The target was the CRISPR-associated endoribonuclease Cas2 from Eubacteriales.

Target sequence: MRVIVFFDLPVLTESNRREYRTFRKFLIKSGFMMVQESVYCKLAQNSSVADIVVDNIKKNKPPEGLVQVLRVTEKQYNKMDFIVGEIIYVQ

Starting nanobody, numbered sequentially along the chain: QVQLVESGGGLVQAGGSLRLSCAASGFTISDYDTWWYRQAPGKEREWVAAIPSDGGDIWYADSVKGRFTISRDNAKNTVYLQMNSLKPEDTAVYYCNVEVEYRRLKWIQYWGQGTQVTVSA

In silico complex, binder last:
Amino acid sequence: MRVIVFFDLPVLTESNRREYRTFRKFLIKSGFMMVQESVYCKLAQNSSVADIVVDNIKKNKPPEGLVQVLRVTEKQYNKMDFIVGEIIYVQ
Amino acid sequence: QVQLVESGGGLVQAGGSLRLSCAASGFTISDYDTWWYRQAPGKEREWVAAIPSDGGDIWYADSVKGRFTISRDNAKNTVYLQMNSLKPEDTAVYYCNVEVEYRRLKWIQYWGQGTQVTVSA
């Protein structure tokens, strides 16, 4: 199962940029890998582990902006079409 | 062009030590955060240590804390991972990763090709 995080955070003020960097660093330290700009993905062994992952994100939410989380099966994730480009990071 | 080359992997008995190197070319490694990741067969790639560019706290995963030490030699443009008290569960391909902010709040990641570490019981 894959947990995919999409975010769009404000970046106008220094405080906004600090919160952006803080949230991004939190995702990386939590084991998420960047798959493209503002899109982060983590493998979860099962639905129960994915629930824990999502709860941890909720506890560390940024103060404003949009953060969306999608959970997909490995089968669904592996059917992703690459129209242009490819993910280089992890198989 | 930006390039990272890992070296220092090999076969070692449990309890042994290895020192991994990540040599950078085409940029100054100390300007960026540097991460060591590892990937065992059938497992996801996971970070194990990080050295921030800004002089912030060095980060270690709980599984390696007290056994691994990350360091940087700016004169050699190289980041090191000293691995002590190695265990069979440390067996993995070890990757160096550098995150480069090429625009405000936009990153590209550079990866080396990896170096194999095998710890025999």
């Amino acid at each position: 199962m894959r947990v995919i995080v999409f975010f769009d955070l404000p970046v106008l003020t220094e405080s906004n940029r600090r919160e952006y960097r803080t949230f991004r660093k939190f995702l990386i330290k939590s084991g998420f890998m960047m798959v493209q700009e503002s899109v982060y993905c983590k493998l979860a062994q099962n639905s129960s582990v994915a629930d824990i992952v999502v709860d941890n994100i909720k506890k560390n939410k940024p103060p404003e902006g949009l953060v969306q989380v999608l959970r997909v099966t490995e089968k669904q994730y592996n059917k992703m079409d690459f129209i242009v480009g490819e993910i280089i990071y992890v198989q | 062009q930006v390039q990272l080359v890992e070296s220092g992997g090999g076969l070692v008995q449990a309890g042994g030590s290895l020192r991994l190197s990540c040599a950078a070319s085409g940029f100054t490694i100390s300007d960026y955060d540097t991460w060591w990741y590892r990937q065992a067969p059938g497992k996801e790639r996971e970070w194990v240590a990080a050295i921030p560019s800004d002089g912030g706290d060095i980060w270690y995963a709980d599984s390696v804390k007290g056994r691994f030490t990350i360091s940087r030699d700016n004169a050699k443009n190289t980041v090191y991972l000293q691995m002590n008290s190695l265990k069979p569960e440390d067996t993995a391909v070890y990757y160096c990763n550098v995150e480069v902010e090429y625009r405000r709040l936009k990153w590209i990641q550079y990866w080396g090709q990896g170096t194999q570490v095998t710890v025999s019981a």

All structures and effects on binding were computed, and none was measured.

The first mutant carried E99D in the binder's CDR3, where E99 formed a salt bridge with target R24. With E99D in place, predicted binding was weaker than for the starting design, which remained the running best. The mutant could not be placed reliably on the target. Aspartate keeps the charge but is one methylene shorter, and may have reached R24 less easily from this version of the loop.

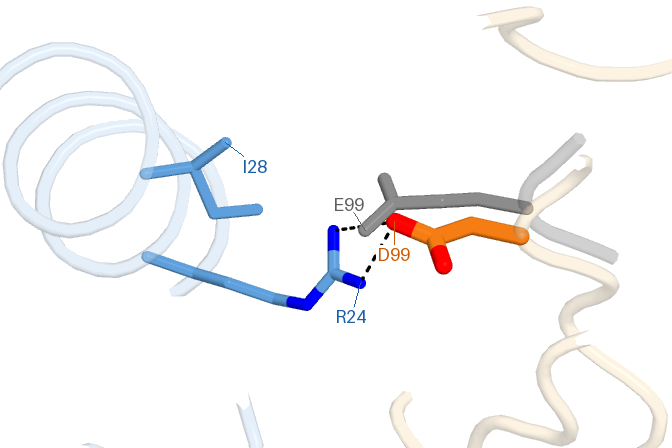
E99D beside target R24 and I28, with the old side chain in gray, the new one in orange and target residues in blue. These views use one predicted model apiece and draw its polar contacts as dashes; the text counts only contacts that most of the models share.

R103E reversed the charge of a CDR3 residue that had no consistent contact with the target. The variant was predicted to be a better binder and became the running best. E103 made no lasting contact either, so contacts did not explain the gain. A more negative loop may have suited the nearby basic helix of the target, which carries R17, R21, R24 and K25.

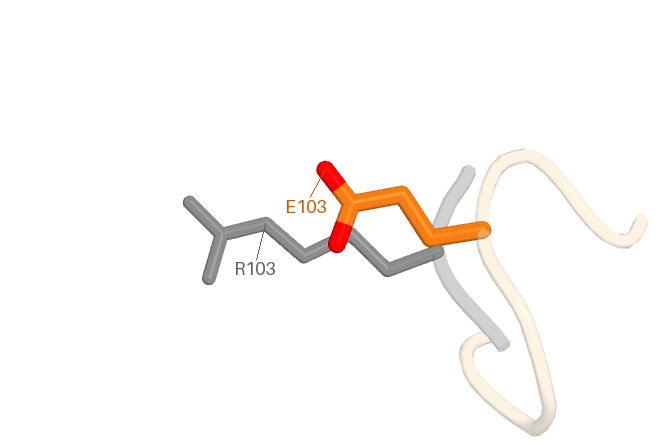
R103E, with no target residue close enough to be drawn.

W35F changed a CDR1 tryptophan that rested against target I28. The variant's affinity was estimated to be far lower than that of the running best. No dependable binding mode emerged; the smaller phenyl ring probably could not cover this hydrophobic spot as the indole had.

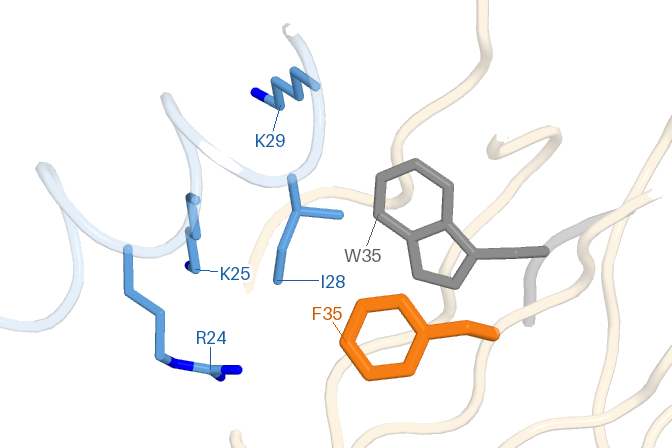
W35F with target R24, K25, I28 and K29.

D33Q, also in CDR1, replaced the aspartate that paired with target K25. With this substitution, modelled binding was much weaker than for the running best. The mutant's contacts were uncertain, but a neutral amide cannot form a salt bridge, which suggested that the negative charge mattered.

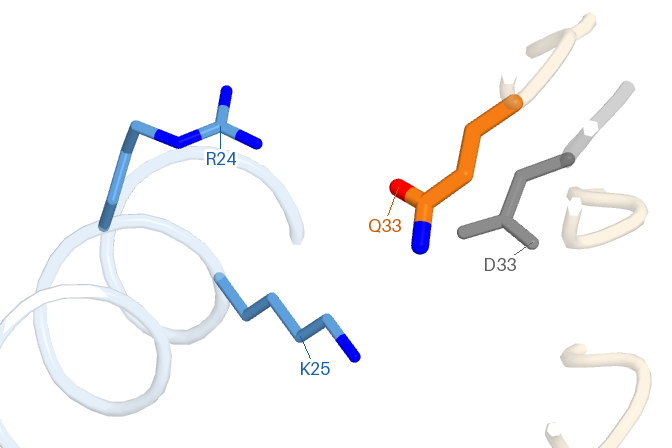
D33Q with target R24 and K25.

L105G removed a CDR3 side chain nestled among target V11, R17, Y20 and R21. The mutant was predicted to be a far worse binder than the running best. It had no well-defined position on the target. Glycine presumably left empty the nonpolar hollow formed by the valine, the tyrosine ring and the arginine stems.

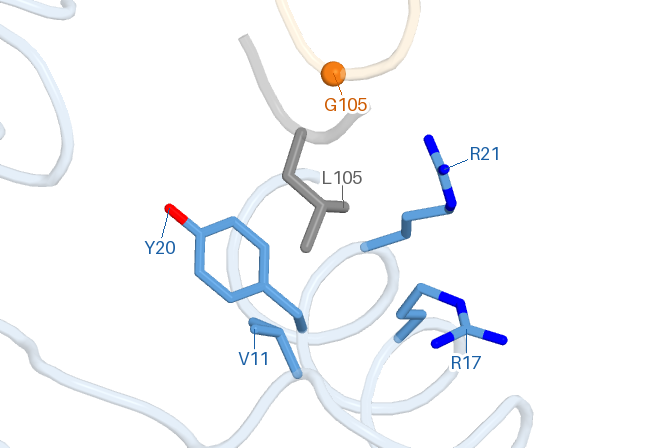
L105G laid onto the earlier design's pose, with target V11, R17, Y20 and R21.

The next mutant combined W35M in CDR1 with W59A in CDR2, whose tryptophans lay against target I28 and K29, respectively. Its estimated affinity was lower than that of the running best, and neither substitution was kept. M35 and A59 still touched the same partners. Binder D33 gained a salt bridge with target R24, and binder W47 and P52 gained contacts with target G31 and K29, respectively, while binder W107 lost target R21. These adjustments apparently did not make up for the smaller side chains, although the cost could not be assigned to either substitution.

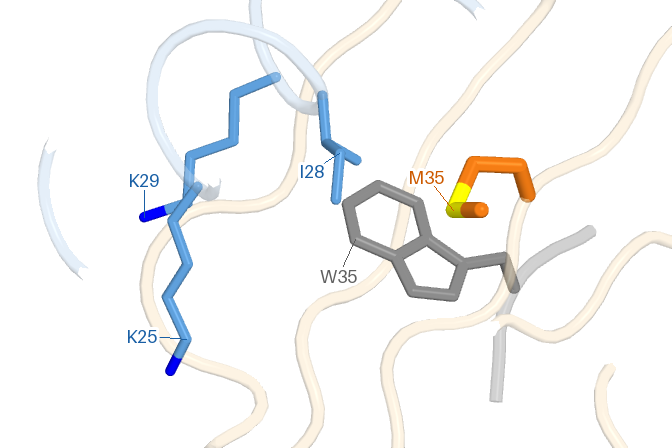
W35M in the double mutant, with target K25, I28 and K29.

W107Y exchanged the CDR3 aromatic that lay across target Y20, R21 and R24. With W107Y in place, predicted binding was about the same as for the running best, and W107 was retained. Y107 kept the R24 contact, lost those with Y20 and R21, and made a backbone hydrogen bond to target E37. That bond may have offset the reduced packing.

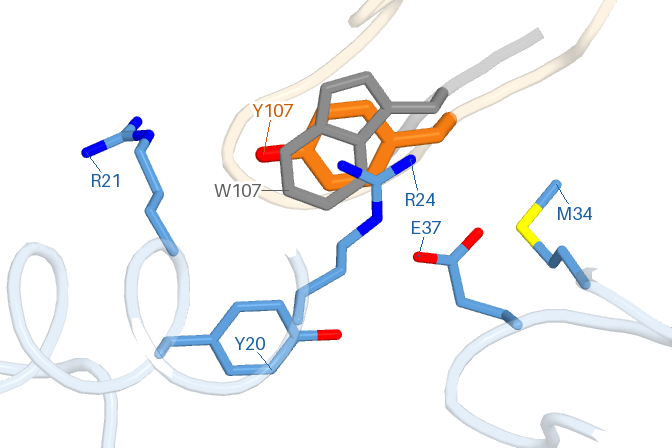
W107Y with target Y20, R21, R24, M34 and E37.

E99W put a bulky aromatic in place of the glutamate paired with target R24. The variant was computed to be a much worse binder than the running best. No credible complex was obtained. Loss of the charge pair was a likely cause, perhaps compounded by crowding.

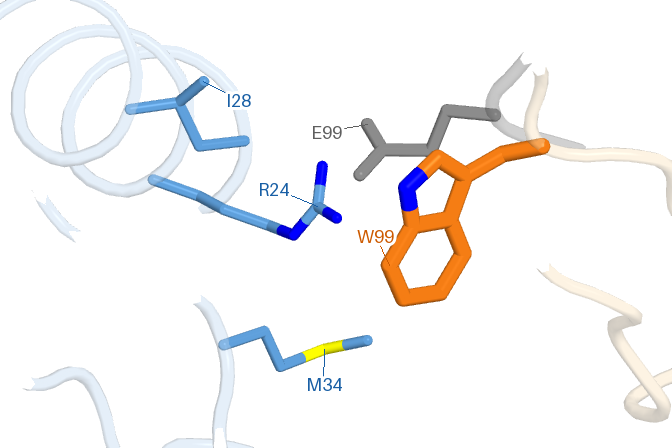
E99W laid onto the earlier design's pose, with target R24, I28 and M34.

L105I substituted an isomer for the leucine that contacted target V11, R17, Y20 and R21. Its affinity was estimated to be far below that of the running best, and its contacts could not be assigned with confidence. Isoleucine matches leucine in size and hydrophobicity but branches nearer the backbone, so side-chain shape or loop conformation appeared to be critical.

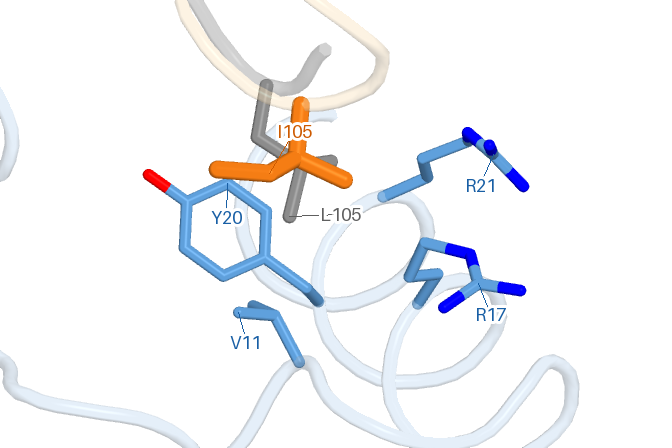
L105I with target V11, R17, Y20 and R21.

L105F placed an aromatic ring at the same site, between target V11, R17, Y20 and R21. With L105F in place, binding was expected to be much weaker than for the running best. The binding geometry was unresolved. Together with the glycine and isoleucine mutants, this suggested a hollow closely matched to leucine, with little room for a rigid ring.

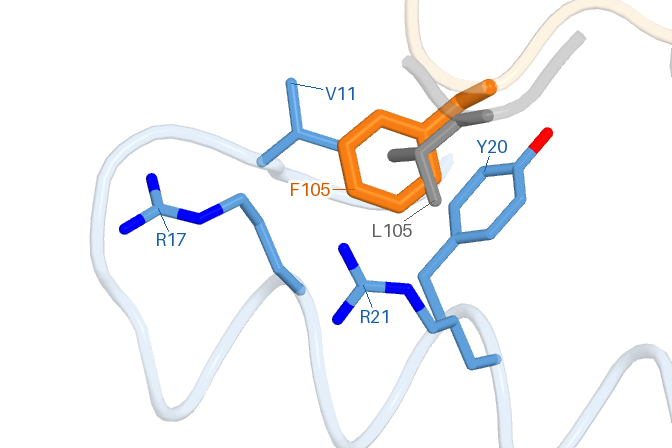
L105F with target V11, R17, Y20 and R21.

W107Q introduced a flexible polar side chain where the indole met target Y20, R21 and R24. The mutant was predicted to be a far poorer binder than the running best and lacked a reliable orientation. Since tyrosine had been tolerated, the position seemed to need a flat aromatic face, a surface well suited to lying against an arginine such as R24.

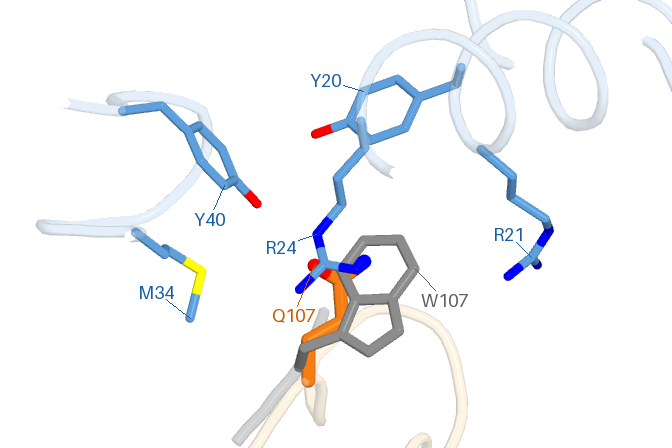
W107Q laid onto the earlier design's pose, with target Y20, R21, R24, M34 and Y40.

R104G removed a CDR3 arginine that leaned on target R17, with their positive charges close together. The variant's estimated affinity was much lower than that of the running best. No trustworthy contacts were available. Any relief of repulsion may have been outweighed by the backbone freedom of glycine, which could loosen the loop directly beside binder L105.

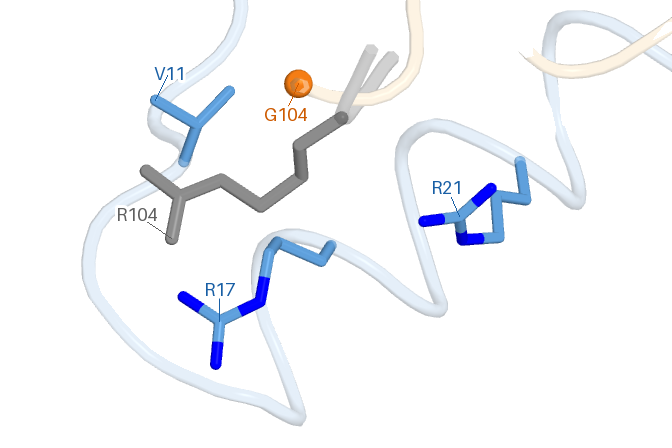
R104G laid onto the earlier design's pose, with target V11, R17 and R21.

E101Q neutralized the CDR3 glutamate that formed a salt bridge with target R21. With E101Q in place, computed binding was far weaker than for the running best. The complex was poorly defined, but glutamine is so close to glutamate in shape that the lost charge was the most plausible cause.

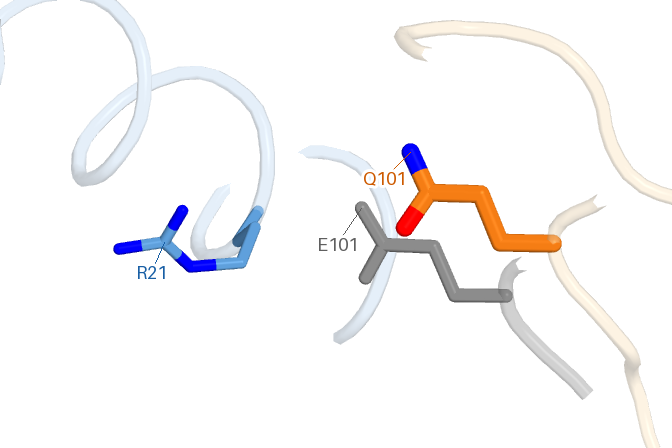
E101Q with target R21.

D33E lengthened the acidic CDR1 side chain paired with target K25. The variant was predicted to be a better binder and became the running best, now carrying D33E and R103E. E33 preserved the salt bridge, and binder W35 gained a contact with K25. The extra methylene may have let the charges meet while the lysine stem settled against the indole.

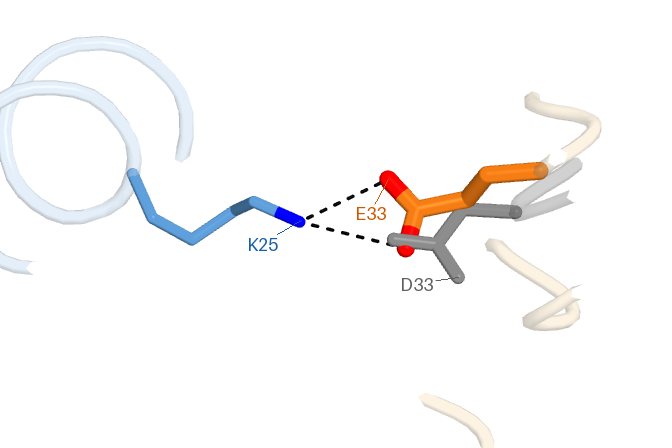
D33E with target K25.

E33W and W59N were then introduced together. In the running best, E33 paired with target K25, and W59 covered target K25 and K29. The double mutant's affinity was estimated to be far lower, and its placement on the target was uncertain. It lacked both the charge and the CDR2 aromatic that had engaged these lysines, and either loss could have been responsible.

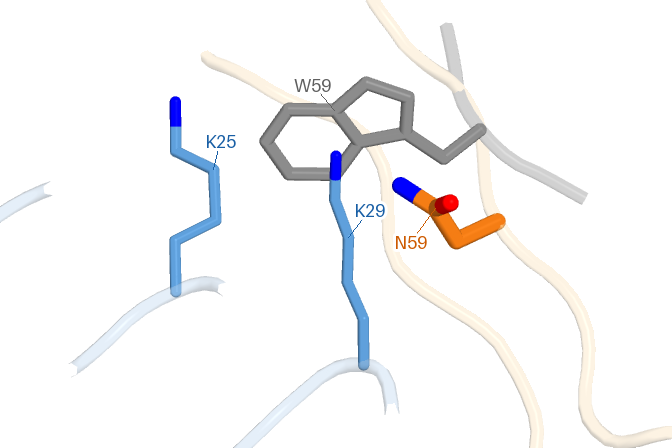
W59N in the double mutant, with target K25 and K29.

Y102W enlarged a CDR3 residue that only grazed target E37. With Y102W in place, predicted binding was much weaker than for the running best. No convincing binding mode was found, and the marginal contact of Y102 did not explain so large an effect. The tyrosine may have helped to shape the loop.

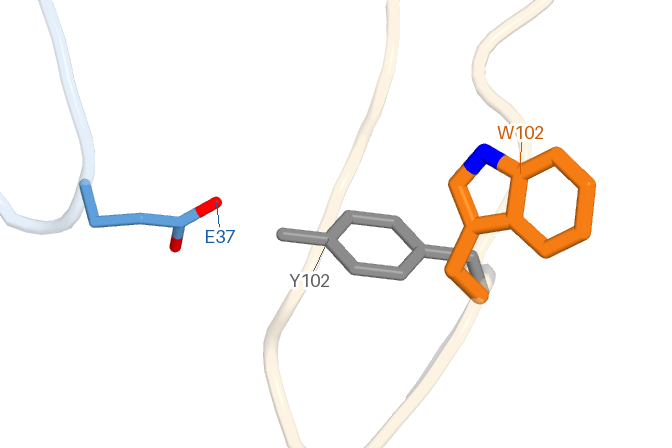
Y102W laid onto the earlier design's pose, with target E37.

E99L replaced the acidic partner of target R24 with a nonpolar side chain of similar size. The mutant was modelled as a far worse binder than the running best, with no settled interface. Because leucine and tryptophan both cost more than aspartate had, charge appeared to be the main requirement at this position.

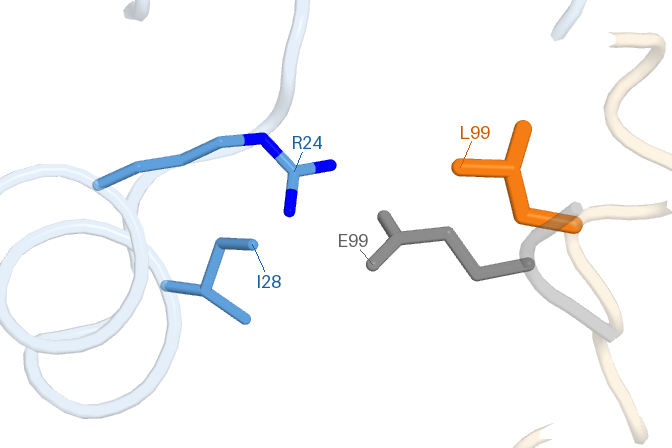
E99L laid onto the earlier design's pose, with target R24 and I28.

E99D was next combined with R104P, changing both the glutamate paired with target R24 and the arginine next to target R17. This variant's affinity was estimated to be higher than that of the running best, and both substitutions were kept. D99 formed the salt bridge with R24, while P104 only brushed target R21, and the close approach of like charges at R17 was gone. Proline may have removed that repulsion while restraining the loop, as glycine could not. E99D alone had been unfavorable, but in an earlier background, and R104P was never tested alone, so the gain could be credited only to the pair.

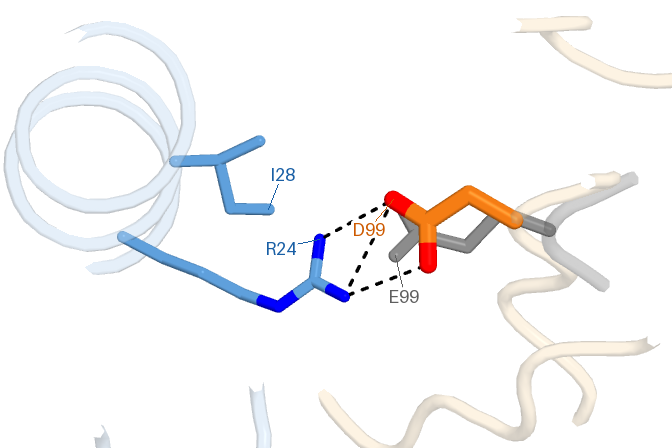
E99D in the double mutant, with target R24 and I28.

The best design overall carried D33E, E99D, R103E and R104P. It was predicted to bind far better than the starting nanobody, and its interface was modelled with moderate confidence.

Final sequence: QVQLVESGGGLVQAGGSLRLSCAASGFTISDYETWWYRQAPGKEREWVAAIPSDGGDIWYADSVKGRFTISRDNAKNTVYLQMNSLKPEDTAVYYCNVDVEYEPLKWIQYWGQGTQVTVSA

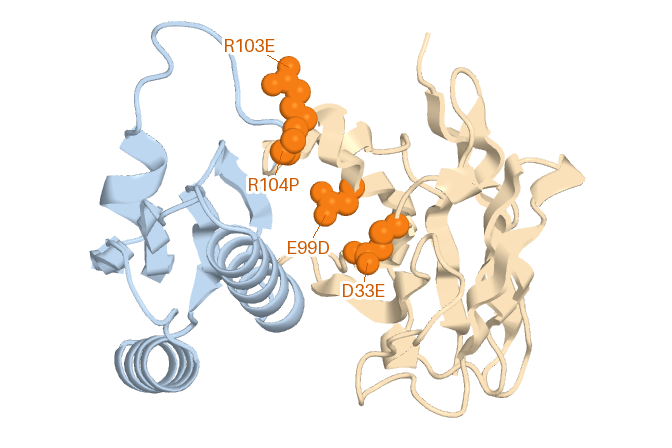
The whole final complex, with the target in pale blue, the binder in pale orange and side chains that differ from the start as orange spheres.

Overall, the predictions favored a binder that met the target's basic helix with acidic side chains: E33 for target K25, E101 for R21, and an acid at position 99 for R24, with aspartate favored only in the design that also carried P104. They favored leucine at 105 among target V11, R17, Y20 and R21, tryptophan or tyrosine at 107 against R24, and tryptophan at 35 over I28. Binder W59 covered target K25 and K29 but was never varied alone. Framework residues, all left unchanged, extended the interface, with Y37 and W111 on target M33, W47 on K29, and R45 and W111 on Y89. Within CDR3, the predictions also favored keeping Y102 and replacing the arginine pair with E103 and P104. They disfavored neutralizing the salt-bridging acids, shrinking W35, reshaping L105, removing the aromatic ring at 107 and placing glycine at 104.